# A nanobody against a MarR family transcriptional regulator

The starting design was a nanobody (VHH) of 115 residues, and modelling found no settled way for it to sit on its target, a MarR family transcriptional regulator. All structures and binding outcomes here were computed, and none was measured.

Target sequence: MTDLKNFPEKFLTSHSDGPQSGRQGWQAIKNSAVQQAAMEAFFFGYQAFTAKPDEMLAKRGLSRVHHRILFFIAKYPGLNMTELLRYLGVSKQALNTPLRQLMEMNLVLSEAAPDDKRKRLLGFTPEGAKLEQALRREQARLLQRVFGEMDEEAVQGWLEVNRALARSRQERA

Starting nanobody: QVQLQESGGGLVQAGGSLRLSCAVSGITVGEYWMYWYRQAPGKQRELVAIIIPDGSTNYADSAKGRFTISRDNTKNTVYLQMDNLKPEDTAVYYCNARGSGSSYWGQGTQVTVSS

In silico complex, binder last:
């Protein structure tokens, strides 16, 4: 059952040789092998987290960028184009085609804001909301399975590390 | 203070009709994206119908041809006309208003369709 893997087999064991190398406080943090293991874990963990949603979207001719658009529309009521561009970190040109595709498929609606016609407000159609909910449910199922096998401290640590990374990006401004 | 109050739910036989109302205060319905959602026991909440400020509407496939969303700006009220009701339409129906940076919900009204 594990003959076909989406990542190198030794990734699972590269730093699980047990505590013989040990962690020595601050020096373990500076260890390049530990840092590379963290980089790989983040990369392969993210691939796993998006795998099922990517598969579901591919059946509709859609990709991960469409998922990101749907996610932010769901997360932020009354999202406008300026906010969407800022959250995604992409140019208007890079966003225009994926967004048009979603509108042509009757998944997303756009309307000029009543108080400022230069703003475009975004929202779901019922079919768009249904698709976003299905994608989010699959990611929640994965999290439930994985977190259910973890100590609470490991899940809390993962949350805190990712929050710290997000704060670090915000503080560069 | 924004308040959304649904009414018009009840018990109805299959094939029957109901008209739900969402009376709104504190915001102008014509300026907001107005939604009807429903949630059946043990199921996820689903979006049924939307009317947006320009008057455009959209419906879930399960509702098309049977449900009609409308609004009356004079009464600041949004409606959901439900015709040819089926047992599968049994749910709590919620009104939702979304604007820039805001989202408001009613408490819901029960619709029960008996066979």
């Amino acid at each position: 059952m594990t003959d076909l893997k989406n990542f190198p087999e030794k990734f699972l064991t590269s730093h699980s040789d047990g505590p013989q190398s040990g962690r020595q406080g601050w020096q373990a943090i500076k260890n390049s092998a530990v840092q590379q293991a963290a980089m790989e874990a983040f990369f392969f963990g993210y691939q796993a987290f998006t795998a099922k949603p990517d598969e579901m979207l591919a059946k509709r001719g859609l990709s991960r960028v469409h998922h990101r658009i749907l996610f932010f529309i769901a997360k932020y009521p009354g999202l406008n184009m300026t906010e969407l561009l800022r959250y995604l970190g992409v140019s208007k040109q890079a966003l225009n085609t994926p967004l048009r595709q979603l509108m042509e498929m009757n998944l997303v609606l756009s309307e000029a804001a009543p108080d400022d016609k230069r703003k475009r407000l975004l929202g779901f159609t019922p079919e768009g909301a249904k698709l976003e909910q299905a994608l989010r449910r699959e990611q929640a199922r994965l999290l439930q399975r994985v977190f259910g096998e973890m100590d609470e401290e490991a899940v809390q640590g993962w949350l805190e590390v990712n929050r710290a990374l997000a704060r670090s990006r915000q503080e560069r401004a | 203070q924004v308040q959304l109050q649904e009414s018009g739910g009840g018990l109805v036989q299959a094939g029957g009709s109901l008209r739900l109302s969402c009376a709104v205060s504190g915001i102008t319905v014509g300026e907001y994206w107005m939604y009807w959602y429903r949630q059946a026991p043990g199921k996820q909440r689903e979006l049924v119908a939307i009317i947006i400020p320009d008057g455009s509407t959209n419906y879930a496939d399960s509702a098309k041809g049977r449900f009609t969303i409308s609004r009356d700006n004079t009464k600041n009220t949004v409606y959901l006309q439900m015709d040819n009701l089926k047992p599968e339409d049994t749910a709590v129906y919620y009104c939702n208003a979304r604007g820039s940076g805001s989202s408001y919900w009613g408490q819901g009204t029960q619709v029960t369709v008996s066979s």

Residues are numbered sequentially along each chain, without an antibody numbering scheme. Each round altered the best design so far, called the current lead, and was compared with it. All substitutions were in the binder.

## The binder's CDR loops

In the first round, P53Y+G101P, in CDR2 and CDR3, made predicted binding worse. Neither parent nor variant had a reliable pose, so contacts could not explain the decline. The starting design remained the current lead.

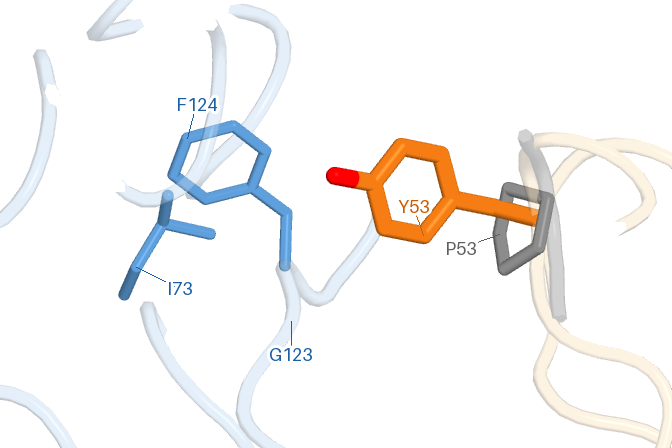
P53Y near target Ile73, Gly123 and Phe124, with the old binder laid onto the new pose; the old side chain is gray, the new one orange and the target's residues blue. Here and below, any dashes link polar atoms that lie close in one sampled model; the text goes by what most predictions agree on, which may be fewer bonds.

In the I50P variant, the modelled interaction was greatly strengthened. A defined pose emerged, with the new CDR2 proline resting against target Pro126. Proline offers a compact nonpolar ring and restricts the backbone, and either property may have helped the binder settle. This variant became the current lead.

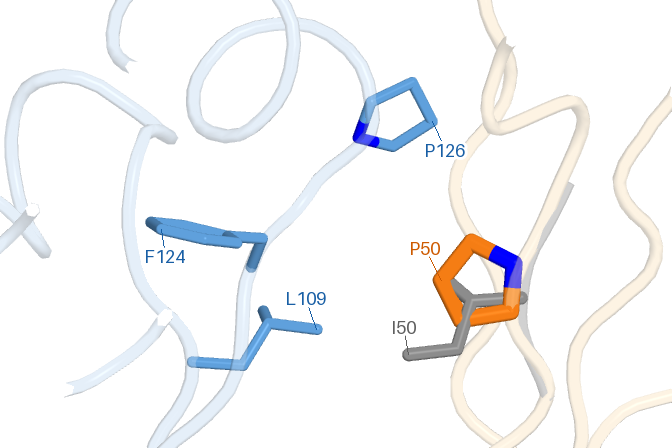
I50P with target Leu109, Phe124 and Pro126.

With D54K+N58F, both in CDR2, the predicted grip was about the same. Lys54 kept the backbone hydrogen bond to target Glu111 and removed a close pairing of negative charges. Phe58 gave up the asparagine's hydrogen bond to target Asn106 and its contact with Pro126, lying against Leu109 and Thr125 instead. Gains and losses may have cancelled, and neither substitution was kept.

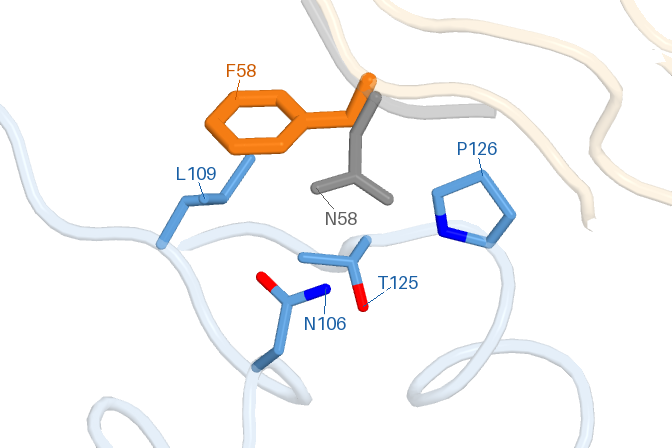
N58F with target Asn106, Leu109, Thr125 and Pro126.

With E31K in CDR1, the binder was expected to bind better. Both side chains leaned on target Pro114, so direct contacts did not explain the gain. A positive charge plausibly suited the nearby acidic target residues, including Glu111 and Asp115. The substitution was carried forward.

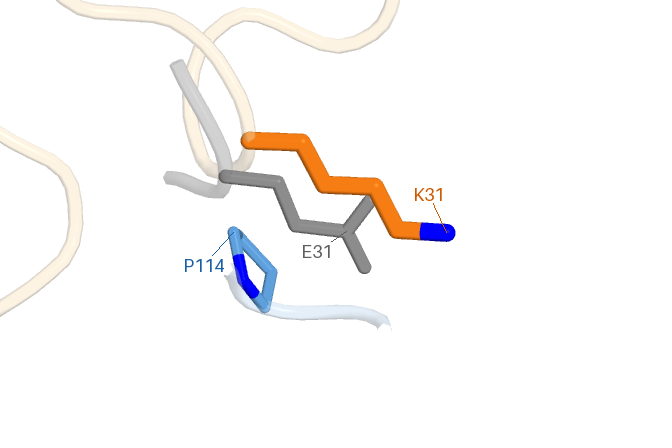
E31K beside target Pro114.

For P53T+R98V, predicted binding improved. In CDR2, Pro53 had lain against target Glu111 and Pro114. Thr53 stayed against Glu111 and hydrogen-bonded to it through both backbone and side chain, which proline cannot do. In CDR3, Val98 preserved the arginine's contact with target Pro77.

Elsewhere, binder Pro50 reached target Leu109, and the backbone hydrogen bond of binder Gly101 moved from target Pro77 to Gly78. Binder Gln44 and Asp54 lost their packing against target Gln133 and Glu111, respectively. The new hydrogen bonds offered an attractive explanation, but the substitutions were not separated. Both entered the current lead.

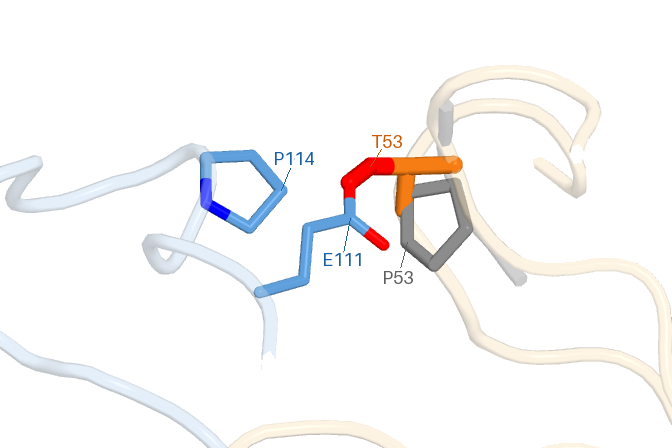
P53T with target Glu111 and Pro114.

## The target's strands and the Pro77 loop

In the Y35F variant, the computed interaction was preserved. Tyr35 of CDR1 had only grazed target Gly123 and Phe124, and Phe35 still brushed Phe124. The hydroxyl apparently contributed little, and the current lead was unchanged.

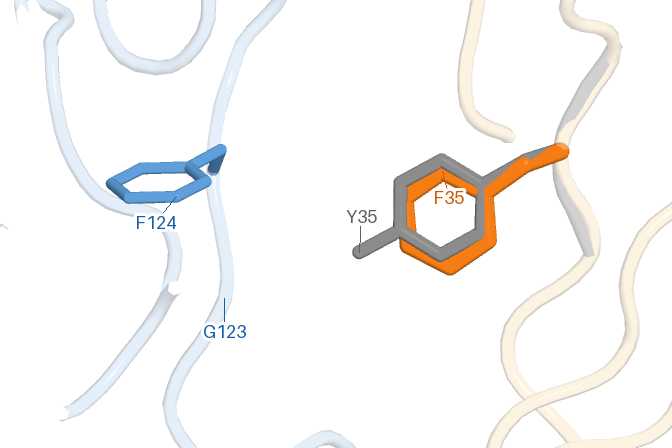
Y35F with target Gly123 and Phe124.

With I52A, the modelled grip was weaker. Ile52 of CDR2 had packed against target Glu111, which alanine scarcely reached. The contact between binder Pro50 and target Leu109 also disappeared, as did the hydrogen bond from binder Gly101 to target Gly78. Nonpolar bulk here probably helped seat the wider interface, and Ile52 was retained.

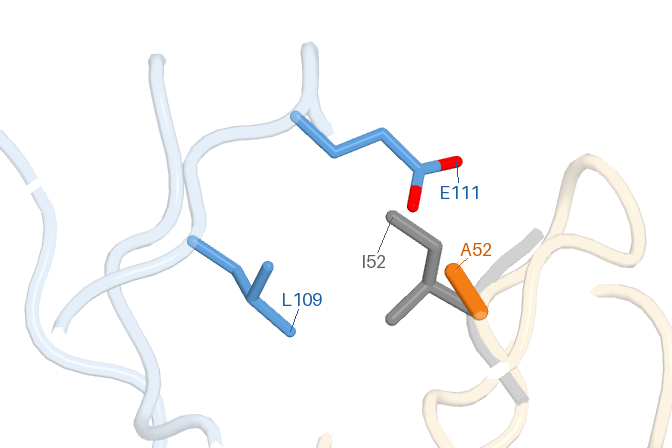
I52A with target Leu109 and Glu111.

With G99A in CDR3, the binder was expected to bind about as well as before. The added methyl group extended faint contacts with target Pro77 and Gly78 to Leu121, while binder Gly101 lost its hydrogen bond to Gly78. The exchange brought no evident benefit and was not adopted.

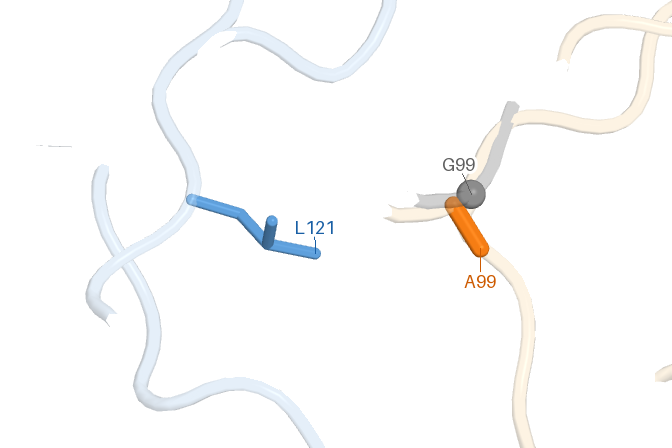
G99A beside target Leu121.

For Y35A+V98S, predicted binding got worse. Ala35 had no persistent target contact, and Ser98 only skimmed target Pro77 and Gly78, where valine had sat firmly against Pro77. Binder Pro50 also lost target Leu109. Shrinking both side chains may have left the interface underfilled, though their shares were unknown. The pair was dropped.

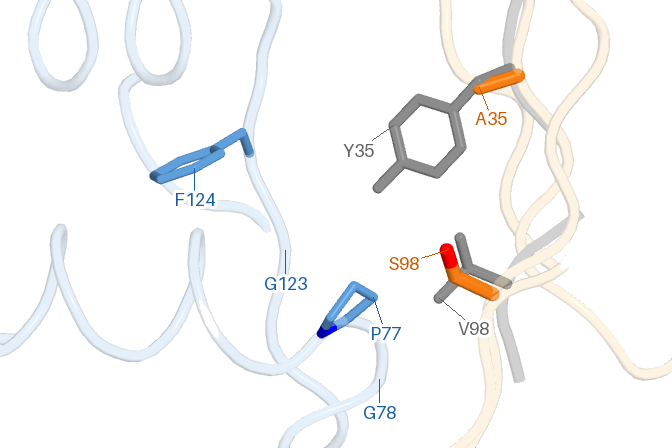
Y35A+V98S with target Pro77, Gly78, Gly123 and Phe124.

In the S100V variant, the modelled interaction held level. This CDR3 position had lightly touched target Gly78, Asn80 and Leu121, and valine added equally faint contacts with Ala113 and Lys119. Binder Lys31 also formed a salt bridge with target Asp115. These additions did not amount to a better design, so Ser100 stayed.

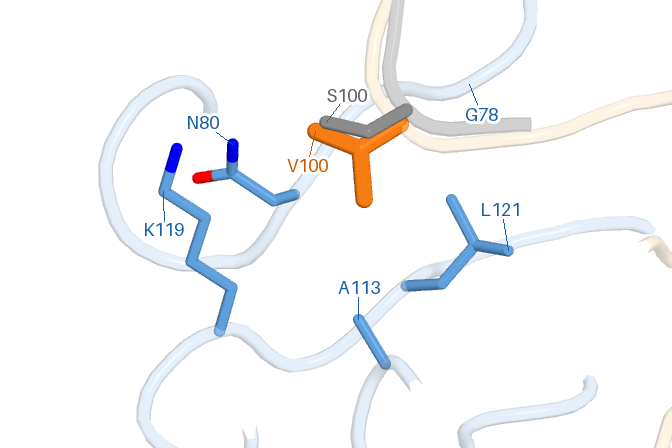
S100V with target Gly78, Asn80, Ala113, Lys119 and Leu121.

With W33I+Y35T, both in CDR1, the predicted grip was poorer. Trp33 had spread across target Leu109, Ser110, Glu111, Leu121, Leu122 and Gly123, and hydrogen-bonded to Glu111. Isoleucine, lacking the broad ring and its NH donor, held only Leu121, while Thr35 made no lasting contact.

Binder Lys31 gained contacts with target Pro114 and Asp115, including a salt bridge, and the charge clash between binder Asp54 and target Glu111 vanished. These changes did not compensate. The lost tryptophan was the likelier cause, although it was not tested alone, and the current lead stood.

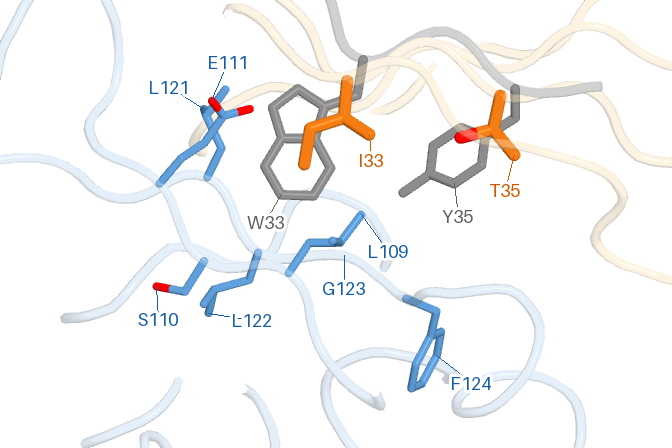
W33I+Y35T with target Leu109 to Glu111 and Leu121 to Phe124.

## The surface around Asn106 and Pro126

With Y35M+N58H, binding was expected to remain much the same. Met35 lost the tyrosine's faint contacts. His58 lay against target Leu109, abandoning the asparagine's hydrogen bond to Asn106 and its packing with Thr125 and Pro126. Binder Gln44 lost its hydrogen bond to target Arg137, and binder Pro50 lost Leu109. The contacts did not explain why so much was tolerated, and the pair was not kept.

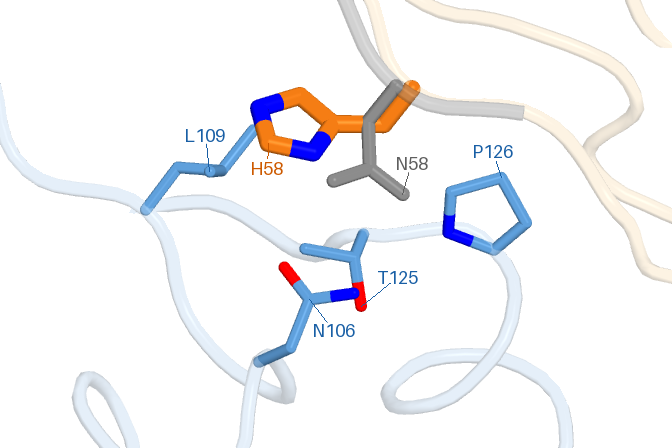
N58H with target Asn106, Leu109, Thr125 and Pro126.

For N58L+S103W, predicted binding fell sharply. Leu58 touched target Leu109 and Thr125, losing Asn106 and Pro126, while Trp103 in CDR3 met target Pro77 as serine had. Binder Gln44 regained target Gln133, but binder Ala60 left Pro126 and Gly101 lost its bond to Gly78.

Variants with phenylalanine or histidine at position 58 had shed the Asn106 bond without an overall penalty. Suspicion therefore fell on the bulky tryptophan, though no variant isolated it. Both substitutions were discarded.

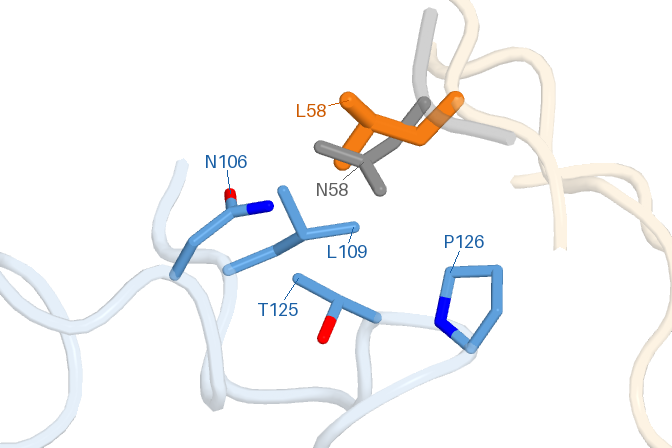
N58L with target Asn106, Leu109, Thr125 and Pro126.

## The surface around Leu109 and Glu111

In the I52L+V98L variant, the computed interaction was maintained. Leu52 shifted from target Glu111 to Leu109, Leu98 added target Gly78 to the Pro77 contact, and binder Tyr35 hydrogen-bonded to the backbone of target Phe124. Both positions seemed to accept another sizeable aliphatic side chain, but the current lead was not displaced.

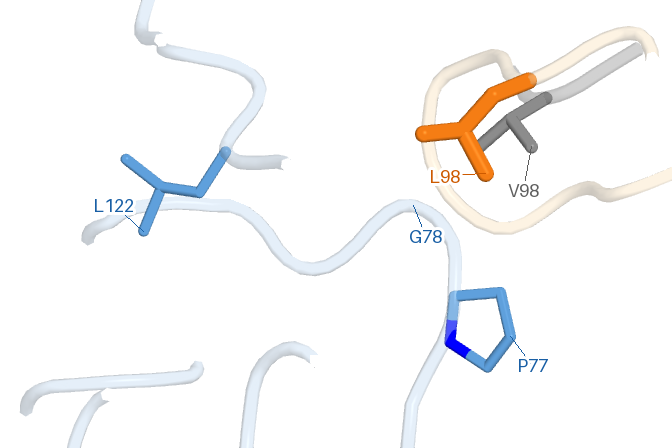
V98L with target Pro77, Gly78 and Leu122.

With P50I+V98L, the modelled grip loosened. Pro50 had nestled against target Leu109 and Pro126, whereas isoleucine only brushed these and Phe124. Binder Leu47 lost target Phe124, Ile52 lost Glu111, and Thr53 lost its backbone bond to Glu111. Leu98 and Tyr35 made the same gains as in the preceding round, and binder Lys31 touched target Pro114.

Since V98L had just been tolerated, and I50P alone had helped greatly, removing the proline was the probable cause. The pair was rejected.

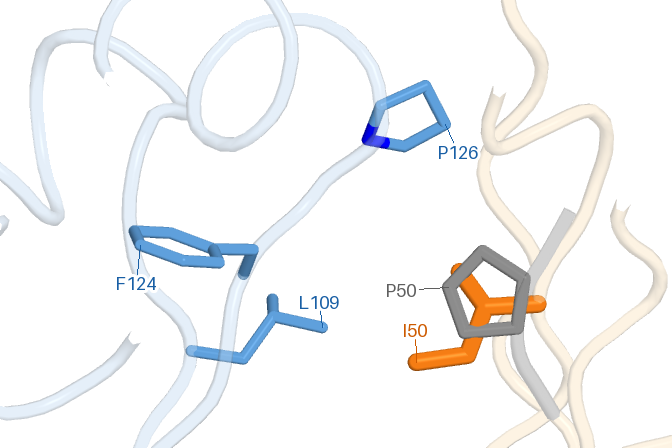
P50I with target Leu109, Phe124 and Pro126.

With W33D+D54V, the binder was expected to bind far worse. No reliable pose remained. Valine removed the negative charge at position 54, but aspartate replaced the broad tryptophan surface with a small acidic group where target Glu111 had been close by. That exchange plausibly dominated, although the two effects were not separated. Neither substitution was kept.

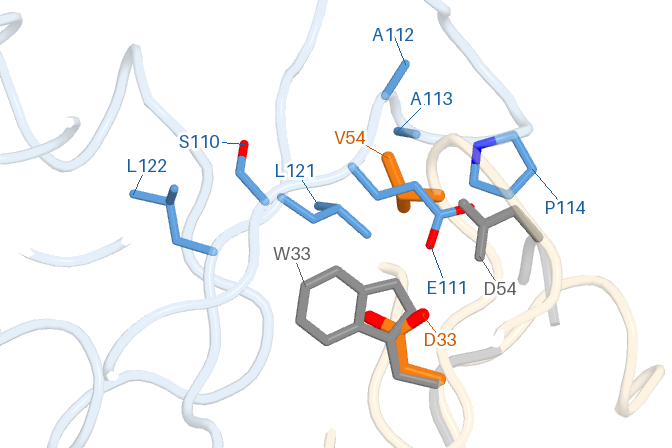
W33D+D54V laid onto the earlier design's pose, with target Ser110 to Pro114, Leu121 and Leu122.

## The resulting interface

The best design came from the fifth round and carried E31K+I50P+P53T+R98V. It had a confidently modelled interface and was predicted to bind far better than the starting nanobody.

Final nanobody: QVQLQESGGGLVQAGGSLRLSCAVSGITVGKYWMYWYRQAPGKQRELVAPIITDGSTNYADSAKGRFTISRDNTKNTVYLQMDNLKPEDTAVYYCNAVGSGSSYWGQGTQVTVSS

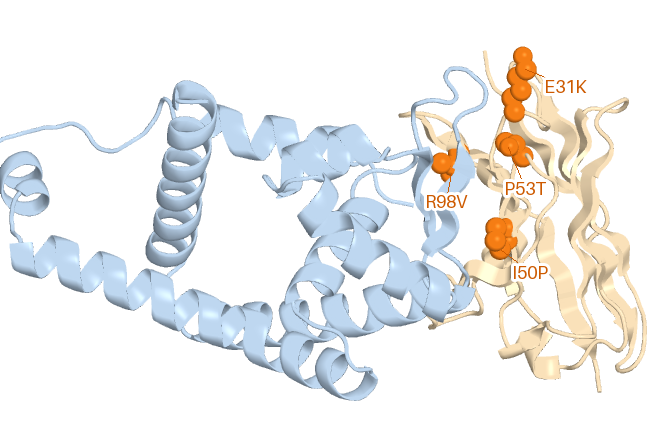
The whole final complex, with the target pale blue, the binder pale orange and side chains that differ from the start shown as orange spheres.

## What the predictions favored

On the target's strands, the predictions favored a broad aromatic side chain with a hydrogen-bond donor, supplied by binder Trp33. Target Glu111 was also met by a donor at binder position 53 and aliphatic bulk at 52. The clearest single preference was for proline at position 50, against target Leu109 and Pro126.

Binder Val98, Gly101 and Ser103 held the target's Pro77–Gly78 loop, with valine or leucine acceptable at 98. Lysine was preferred to glutamate at position 31, although it made no firm contact in the final model. In the framework, binder Leu47 and Ala60 packed around target Pro126, while Gln44 and Arg45 hydrogen-bonded to target Arg137 and Gln133, respectively.

Binder positions 35, 58, 99 and 100 tolerated some variation without gain. Negative charges remained close together at binder Asp54 and target Glu111, and at binder Asp61 and target Glu127, but no variant showed a benefit from relieving them. The predictions argued against restoring Ile50 or trimming position 52 to alanine. On the less certain evidence of paired substitutions, they also disfavored replacing Trp33, shrinking 35 and 98 together, and placing a large ring at 103.